# Side-chain requirements of a nanobody modelled against a plasmid stabilization protein

An isoleucine on a helix of the target lay where the CDR1 and CDR2 loops of the starting nanobody converged, within a site that mixed hydrophobic and charged side chains. The target was a plasmid stabilization protein from unclassified Ignavibacteria. None of these binders was made or assayed, and all structures and binding effects are predictions.

Target sequence: MKITILQPAQLEIIEAFEYYEYSTKGLGFQFLNEIDHSINLIKNFSDLWTKLNPKSKIRKCVVKKFPYCIYYSSGTHILTIIAVAHFHREPMYWKERIS

Starting nanobody: QVQLVETGGGLVQPGGSLRLSCTASGFNIIIYDSRWVRQAPGKGLEWLSGIEAFGDTGTYADSVKGRFTISRDNAKNTLYLQMNSLQPDDTAVYFCAAEGSKLFRDDDNDDENEYWGQGTQVTVSS

The predicted pose of the binder on its target:
Amino acid sequence: MKITILQPAQLEIIEAFEYYEYSTKGLGFQFLNEIDHSINLIKNFSDLWTKLNPKSKIRKCVVKKFPYCIYYSSGTHILTIIAVAHFHREPMYWKERIS
Amino acid sequence: QVQLVETGGGLVQPGGSLRLSCTASGFNIIIYDSRWVRQAPGKGLEWLSGIEAFGDTGTYADSVKGRFTISRDNAKNTLYLQMNSLQPDDTAVYFCAAEGSKLFRDDDNDDENEYWGQGTQVTVSS
Repeated sequence: MKITILQPAQLEIIEAFEYYEYSTKGLGFQFLNEIDHSINLIKNFSDLWTKLNPKSKIRKCVVKKFPYCIYYSSGTHILTIIAVAHFHREPMYWKERIS
Repeated sequence: QVQLVETGGGLVQPGGSLRLSCTASGFNIIIYDSRWVRQAPGKGLEWLSGIEAFGDTGTYADSVKGRFTISRDNAKNTLYLQMNSLQPDDTAVYFCAAEGSKLFRDDDNDDENEYWGQGTQVTVSS
């Protein structure tokens, strides 16, 4: 399974890391560990997570211990991480990343 | 287009200093494990220094510890190598390289997660 993290999602991970690490040394790395854990679960169990709605191919995974969600889509041989979004972000703000 | 470009090489006198730059385009350098490597004339590649993805602490080969400093400026997407107290045996082509960290590595295609610059020549001579 090939994993692709879209560049805007990479930037969201980086921004969150910097926020937490500035707040408390080591906390940013805990965030990265939970992101890695979530991506591994998605890779192994991509259909277990809830679709945004019945017609969407986009699914949402809540990150353990942090107020973030991973939005992704899963193809036959590719997993695309579309967004890593704080709970307070406007719904579907990442929609134009997938056209 | 994913690319690493080294700059800052040149001719310097013994005891002098140079700062090498390695600018990444097409990807974010912070998500990669980055390193400096050199090749002296007629010799193999020698690892000099590295900095882990998201890390802020450099590691160094014994041959350069105390003289060379690796750093990364994430806003400029650039890796640096500050080289002090240069001696003639530091003469080499210097390369930067970046490898995807375990967090962002594509398990099915590891070759697409490693990038090398073309190198920059450093010559230390009287």

Numbering is sequential along each chain and follows no antibody scheme. Each round edited the best nanobody so far, called the reference, and was compared with it.

## Round 1: Phe54→Ile

Phe54→Ile, in CDR2, was computed to be strongly unfavorable. The phenyl ring had rested against target Ile14, Phe17, Phe29 and Leu32, whereas the edited binder could not be placed reliably. A smaller, branched side chain probably could not cover this partly aromatic patch.

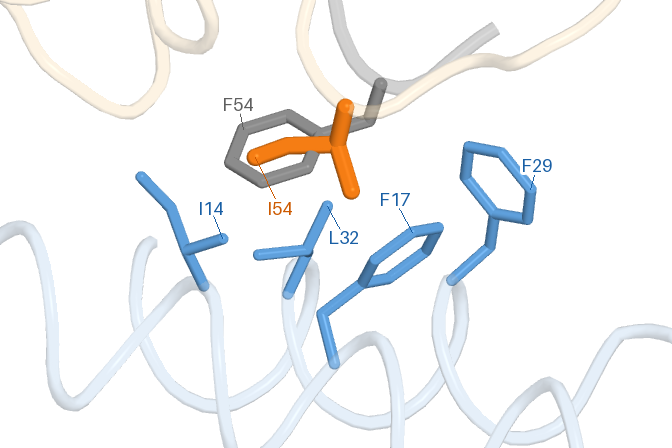
Phe54→Ile is shown with the old side chain in gray, the new one in orange, and target Ile14, Phe17, Phe29 and Leu32 in blue. Throughout, dashed lines are the polar contacts of just the one model drawn; only those that persist from model to model count as bonds in the text.

## Round 2: Phe54→Tyr/Asp106→Glu

With Phe54→Tyr/Asp106→Glu, predicted binding was much weaker, and the pose was again uncertain. Tyrosine may have brought a hydroxyl into the hydrophobic patch without a partner. However, Asp106 in CDR3 had touched target Lys2, so either edit could have been responsible.

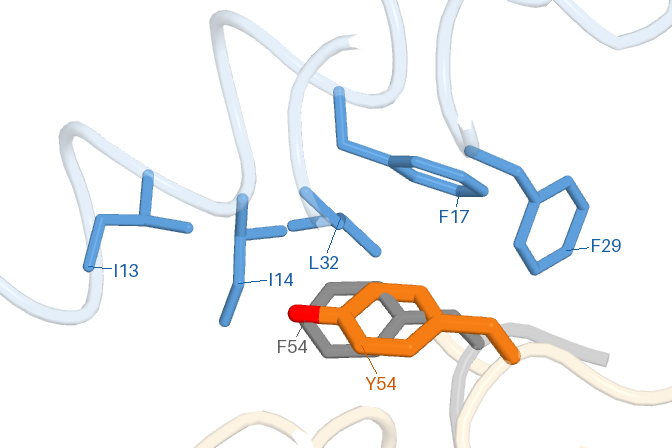
Phe54→Tyr is shown beside target Ile13, Ile14, Phe17, Phe29 and Leu32.

## Round 3: Leu103→Glu/Phe104→Leu

The CDR3 pair Leu103→Glu/Phe104→Leu gave a poorer predicted binder. Leu103 had lain against target Leu32 and Asp36, and Phe104 against target Ile5 and Ile13. No dependable pose emerged, but repulsion between the acids and loss of the ring's surface were both plausible causes.

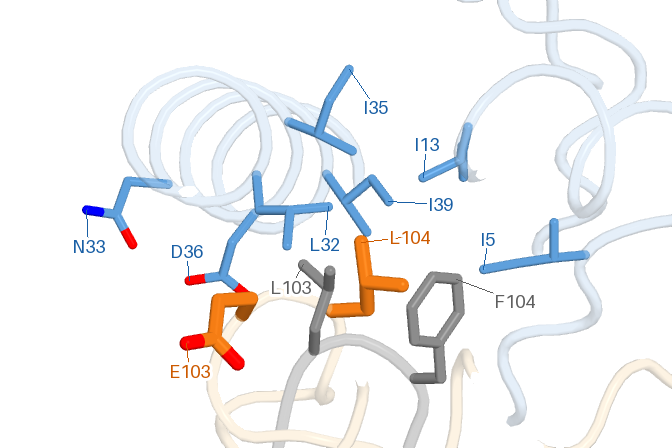
Leu103→Glu/Phe104→Leu is shown among target residues including Ile5, Ile13, Leu32 and Asp36.

## Round 4: Ile31→Tyr

The predicted effect of Ile31→Tyr, in CDR1, was negative. Isoleucine had fitted against target Gln10 and Ile14, where a long aromatic side chain may have been too bulky. The new complex was too uncertain to confirm this.

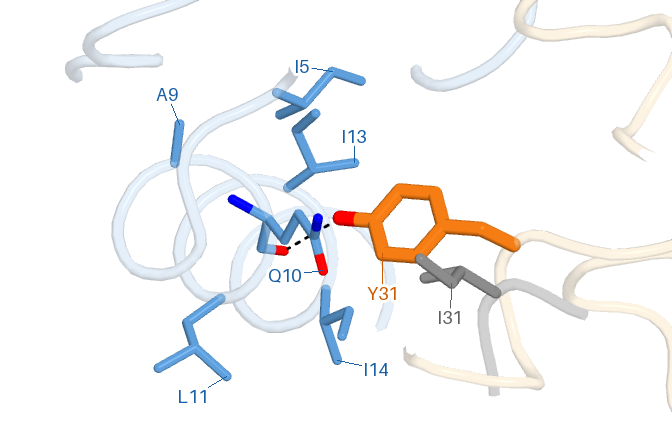
Ile31→Tyr is shown near target Gln10, Ile13, Ile14 and their neighbors.

## Round 5: Asn28→Phe

Asn28→Phe, also in CDR1, was computed to be favorable and entered the reference. Asparagine had hydrogen-bonded to target Gln10 and touched Ile14. Phenylalanine spread across target Gln7, Gln10, Leu11 and Ile14, while its backbone provided a hydrogen bond to Gln10. Broader coverage of the helix apparently outweighed the loss of a salt bridge between binder Glu112 and target Lys2.

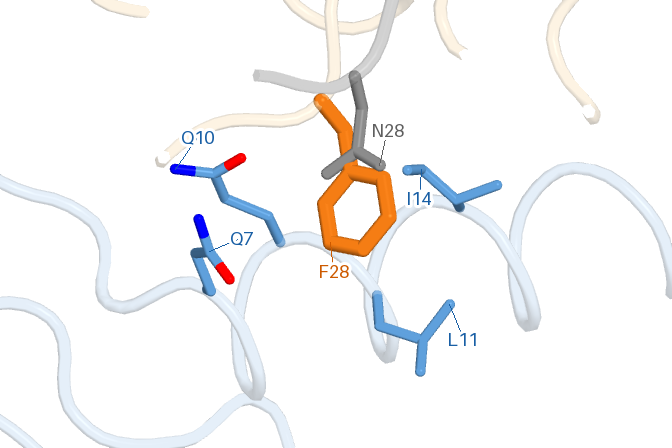
Asn28→Phe is shown against target Gln7, Gln10, Leu11 and Ile14.

## Round 6: Leu103→Lys

Leu103→Lys made predicted binding much weaker. Leucine's contacts with target Leu32 and Asp36 gave way to an unresolved pose. Although lysine could in principle pair with the aspartate, nonpolar contact with Leu32 seemed to matter more.

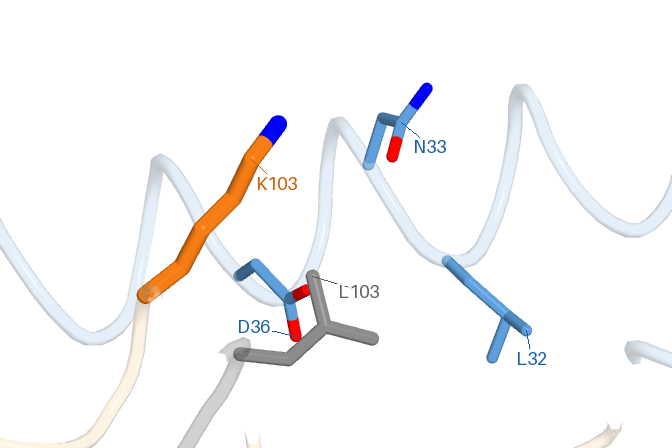
Leu103→Lys is shown with target Leu32, Asn33 and Asp36.

## Round 7: Leu103→Thr/Glu112→Tyr

Leu103→Thr/Glu112→Tyr had a negative predicted effect. Threonine still reached target Leu32 but not Asp36, and Tyr112 found no lasting partner where glutamate had grazed target Lys2. Binder Phe104 gained contact with target Ile13. Reduced packing at position 103 was a plausible cause, although the edits were not separated.

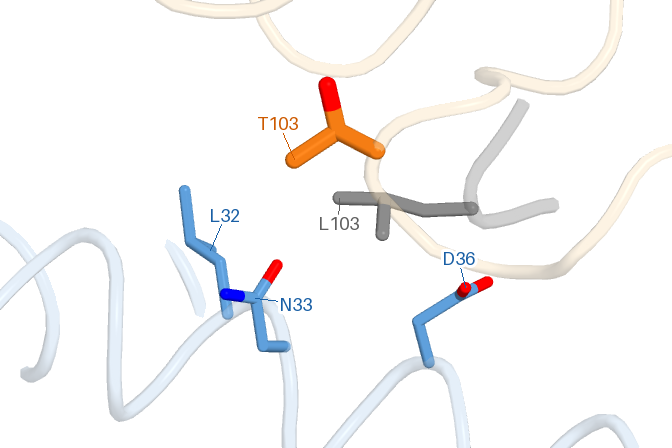
Leu103→Thr is shown with target Leu32, Asn33 and Asp36.

## Round 8: Glu52→Arg/Ser101→Phe

Glu52→Arg/Ser101→Phe produced a better predicted binder, and both edits were carried forward. In CDR3, Phe101 leaned on target Asp36, whereas serine had made no stable contact. Binder Glu112 and Asn113 also gained hydrogen bonds to the backbone of target Met1 and Ile3, respectively. The ring may have helped seat the loop. Position 52 in CDR2 had no steady partner on the target before or after, but an indirect contribution remained possible.

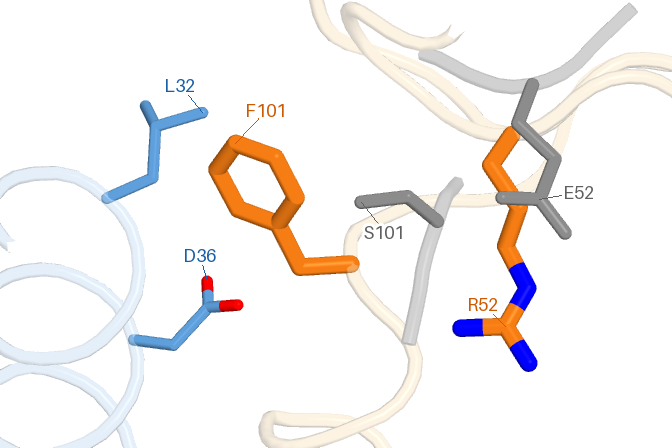
Glu52→Arg/Ser101→Phe is shown with target Leu32 and Asp36.

## Round 9: Gly100→Leu/Arg105→Met

Predicted binding was stronger with Gly100→Leu/Arg105→Met, which became the reference. Leu100 reached target Ile5, which glycine had not engaged. Met105 settled against target Asn40, where arginine had only brushed Asn40 and Lys43. Binder Leu103 and Phe104 gained contacts with target Asn33 and His37, respectively. Added nonpolar surface, a stiffer CDR3 and removal of a positive charge near Lys43 could each have contributed.

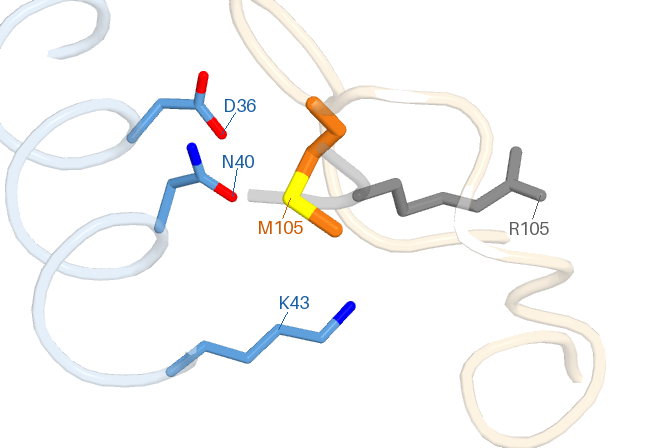
Arg105→Met is shown near target Asp36, Asn40 and Lys43, with the old binder laid onto the new pose.

## Round 10: Phe104→His/Tyr115→Lys

Phe104→His/Tyr115→Lys was computed to be unfavorable. Phe104 had contacted target Asn33 and His37 and hydrogen-bonded through its backbone to Asp36, but histidine retained only the His37 contact. Lys115 lost tyrosine's marginal contact with target Lys2. The smaller, more polar ring may have fitted less well, or the added charge may have been unwelcome near Lys2.

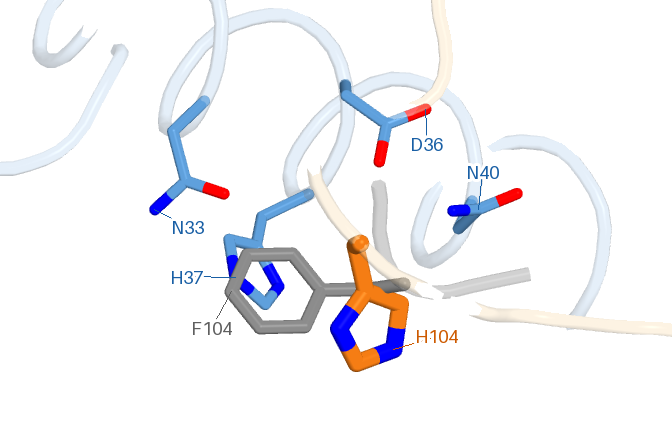
Phe104→His is shown beside target Asn33, Asp36, His37 and Asn40.

## Round 11: Gly55→Ile/Met105→Lys

Gly55→Ile/Met105→Lys yielded a poorer predicted binder. Ile55 in CDR2 packed against target Phe29, which glycine had scarcely reached, but Lys105 lost the contact with target Asn40. The pose shifted, separating binder Phe54 from target Ile14 and binder Leu100 from target Ile5. New contacts made by binder Leu103 and Phe104 apparently did not compensate.

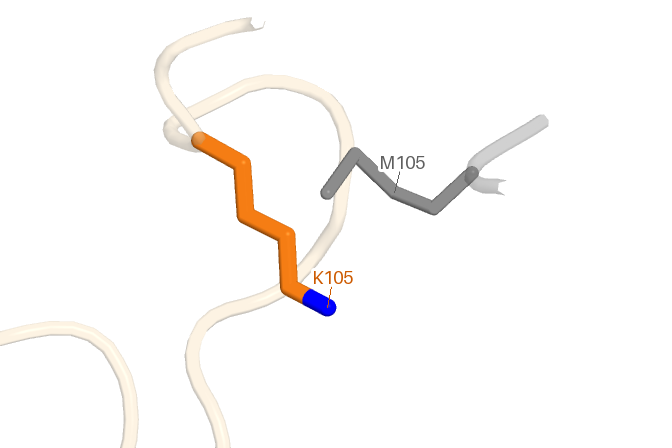
Met105→Lys is shown with the old binder laid onto the new pose and no target residue near enough to draw.

## Round 12: Ile31→Leu

Ile31→Leu left predicted binding essentially unchanged and was not retained. Leucine kept the contact with target Gln10 and exchanged Ile14 for Ile13, while binder Phe104 lost target Asn33. An aliphatic side chain of the same size seemed to serve about equally well.

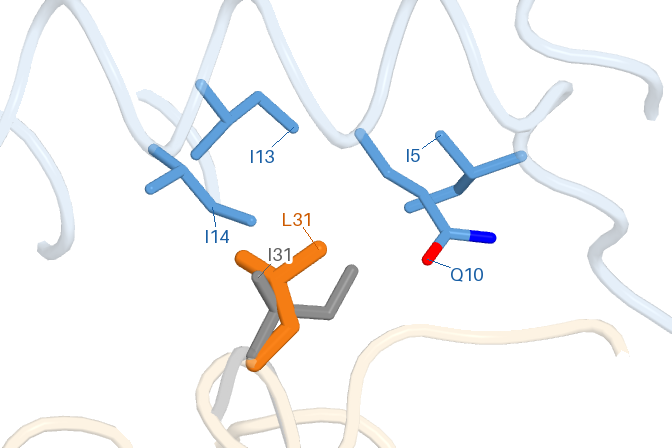
Ile31→Leu is shown with target Ile5, Gln10, Ile13 and Ile14.

## Round 13: Ile31→Asn

The predicted effect of Ile31→Asn was strongly negative. A hydrogen bond to target Gln10 replaced the packing on Gln10 and Ile14. The binder moved, gaining some CDR3 contacts but losing the backbone hydrogen bond of Phe28 and the contacts of Leu100 and Phe101 with target Ile5 and Asp36. Alongside the tyrosine and leucine variants, this suggested that position 31 needed a medium-sized hydrophobic side chain.

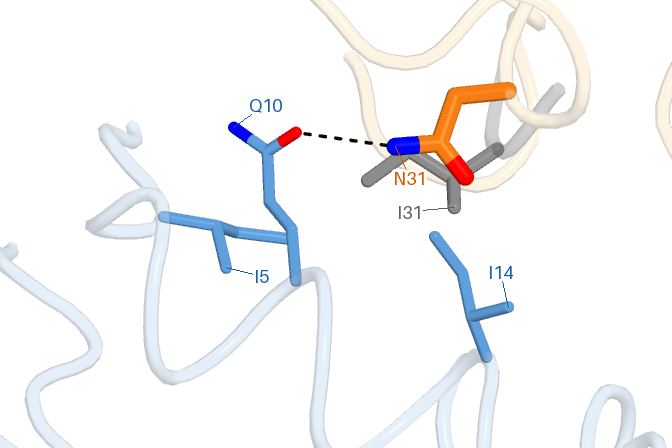
Ile31→Asn is shown with target Ile5, Gln10 and Ile14.

## Round 14: Phe28→Thr/Phe101→Val

Phe28→Thr/Phe101→Val gave a much poorer predicted binder. Of the helical surface that Phe28 had covered, threonine only grazed target Ile14. Valine held neither target Ile35 nor Asp36, both contacted by Phe101 in the reference, and the pose shifted. These short, branched side chains probably lacked the reach of the rings, although their separate costs were unknown.

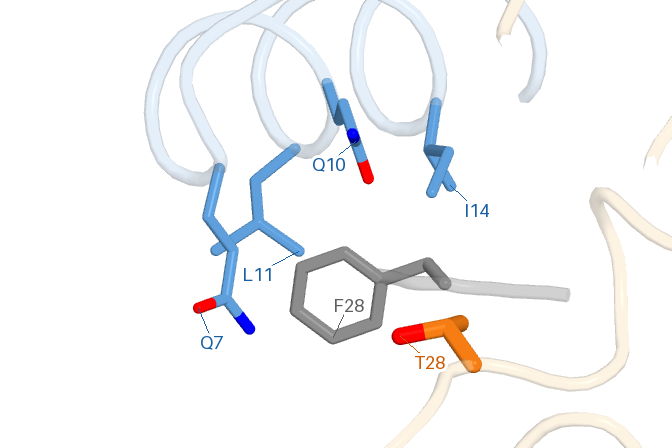
Phe28→Thr is shown against target Gln7, Gln10, Leu11 and Ile14.

## Round 15: Asp108→Tyr/Asn113→Val

After Asp108→Tyr/Asn113→Val, in CDR3, predicted binding was far weaker. Asn113 had hydrogen-bonded to the backbone of target Met1 and Ile3 and packed against Lys2 and Ile3. Valine, whose side chain cannot form hydrogen bonds, kept none of this, and a salt bridge between binder Asp110 and target Lys43 also disappeared. Position 108 made no persistent contact in either form, so loss of the amide was the likelier cause.

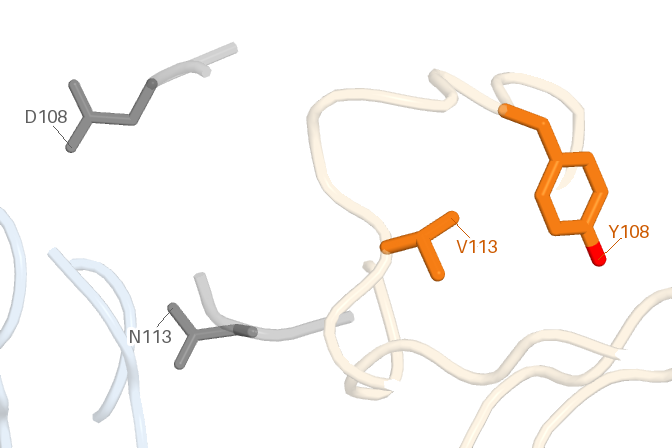
Asp108→Tyr/Asn113→Val is shown with the old binder laid onto the new pose and no target residue near enough to draw.

## Round 16: Phe28→Asn/Met105→Arg

Phe28→Asn/Met105→Arg, which restored two starting residues, was computed to be strongly unfavorable. Asn28 kept only the contact with target Ile14, and Arg105 left target Asn40 to skim Ile3. In the altered pose, binder Ile31, Leu100 and Phe101 also lost contacts. The result agreed with rounds 5 and 9 without isolating either edit.

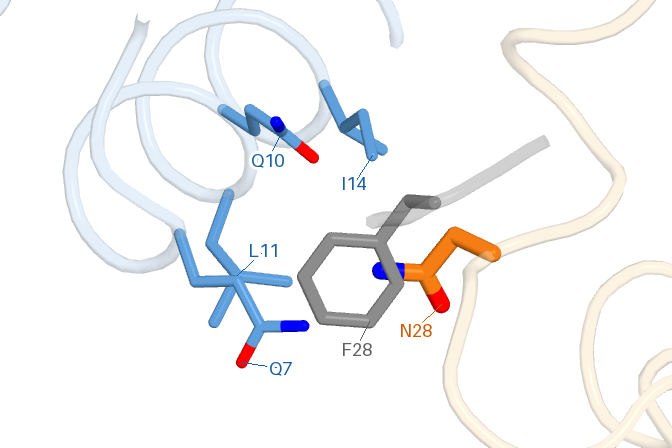
Phe28→Asn is shown against target Gln7, Gln10, Leu11 and Ile14.

## The resulting design and what the predictions favored

The best design was the reference established in round 9, carrying Asn28→Phe/Glu52→Arg/Gly100→Leu/Ser101→Phe/Arg105→Met. It was a far better predicted binder than the starting nanobody, and its interface was modelled with confidence.

Final nanobody: QVQLVETGGGLVQPGGSLRLSCTASGFFIIIYDSRWVRQAPGKGLEWLSGIRAFGDTGTYADSVKGRFTISRDNAKNTLYLQMNSLQPDDTAVYFCAAELFKLFMDDDNDDENEYWGQGTQVTVSS

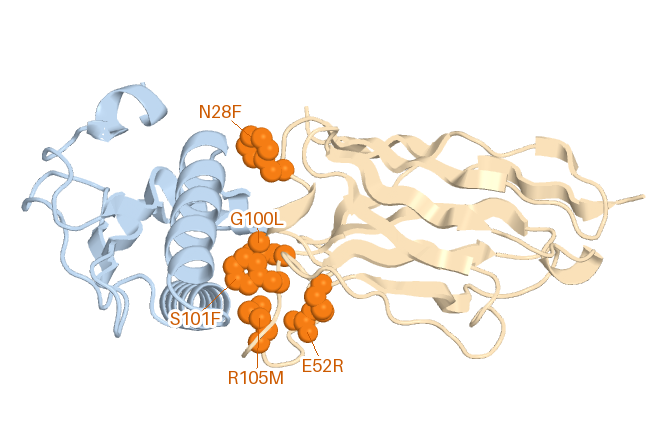
The whole final complex is shown with the target in pale blue, the binder in pale orange, and side chains that differ from the start as orange spheres.

The predictions favored broad hydrophobic coverage of the target's helices. Single edits supported phenylalanine at binder position 28, over target Gln7, Gln10, Leu11 and Ile14, with isoleucine or leucine nearby at 31. They also supported phenylalanine at 54, against target Phe17 and Phe29, and leucine at 103, against target Leu32.

Paired edits gave less direct support to Leu100, Phe101, Phe104 and Met105 in CDR3, and left the role of binder Arg52 unresolved. Polar side chains suited specific sites, with binder Glu112 and Asn113 bonding to the target's N-terminal backbone and binder Asp110 pairing with target Lys43.

The designs to avoid, on these predictions, had smaller side chains in place of the interface phenylalanines, a charge at binder position 103, a bulky aromatic or polar residue at 31, or no hydrogen-bonding side chain at 113.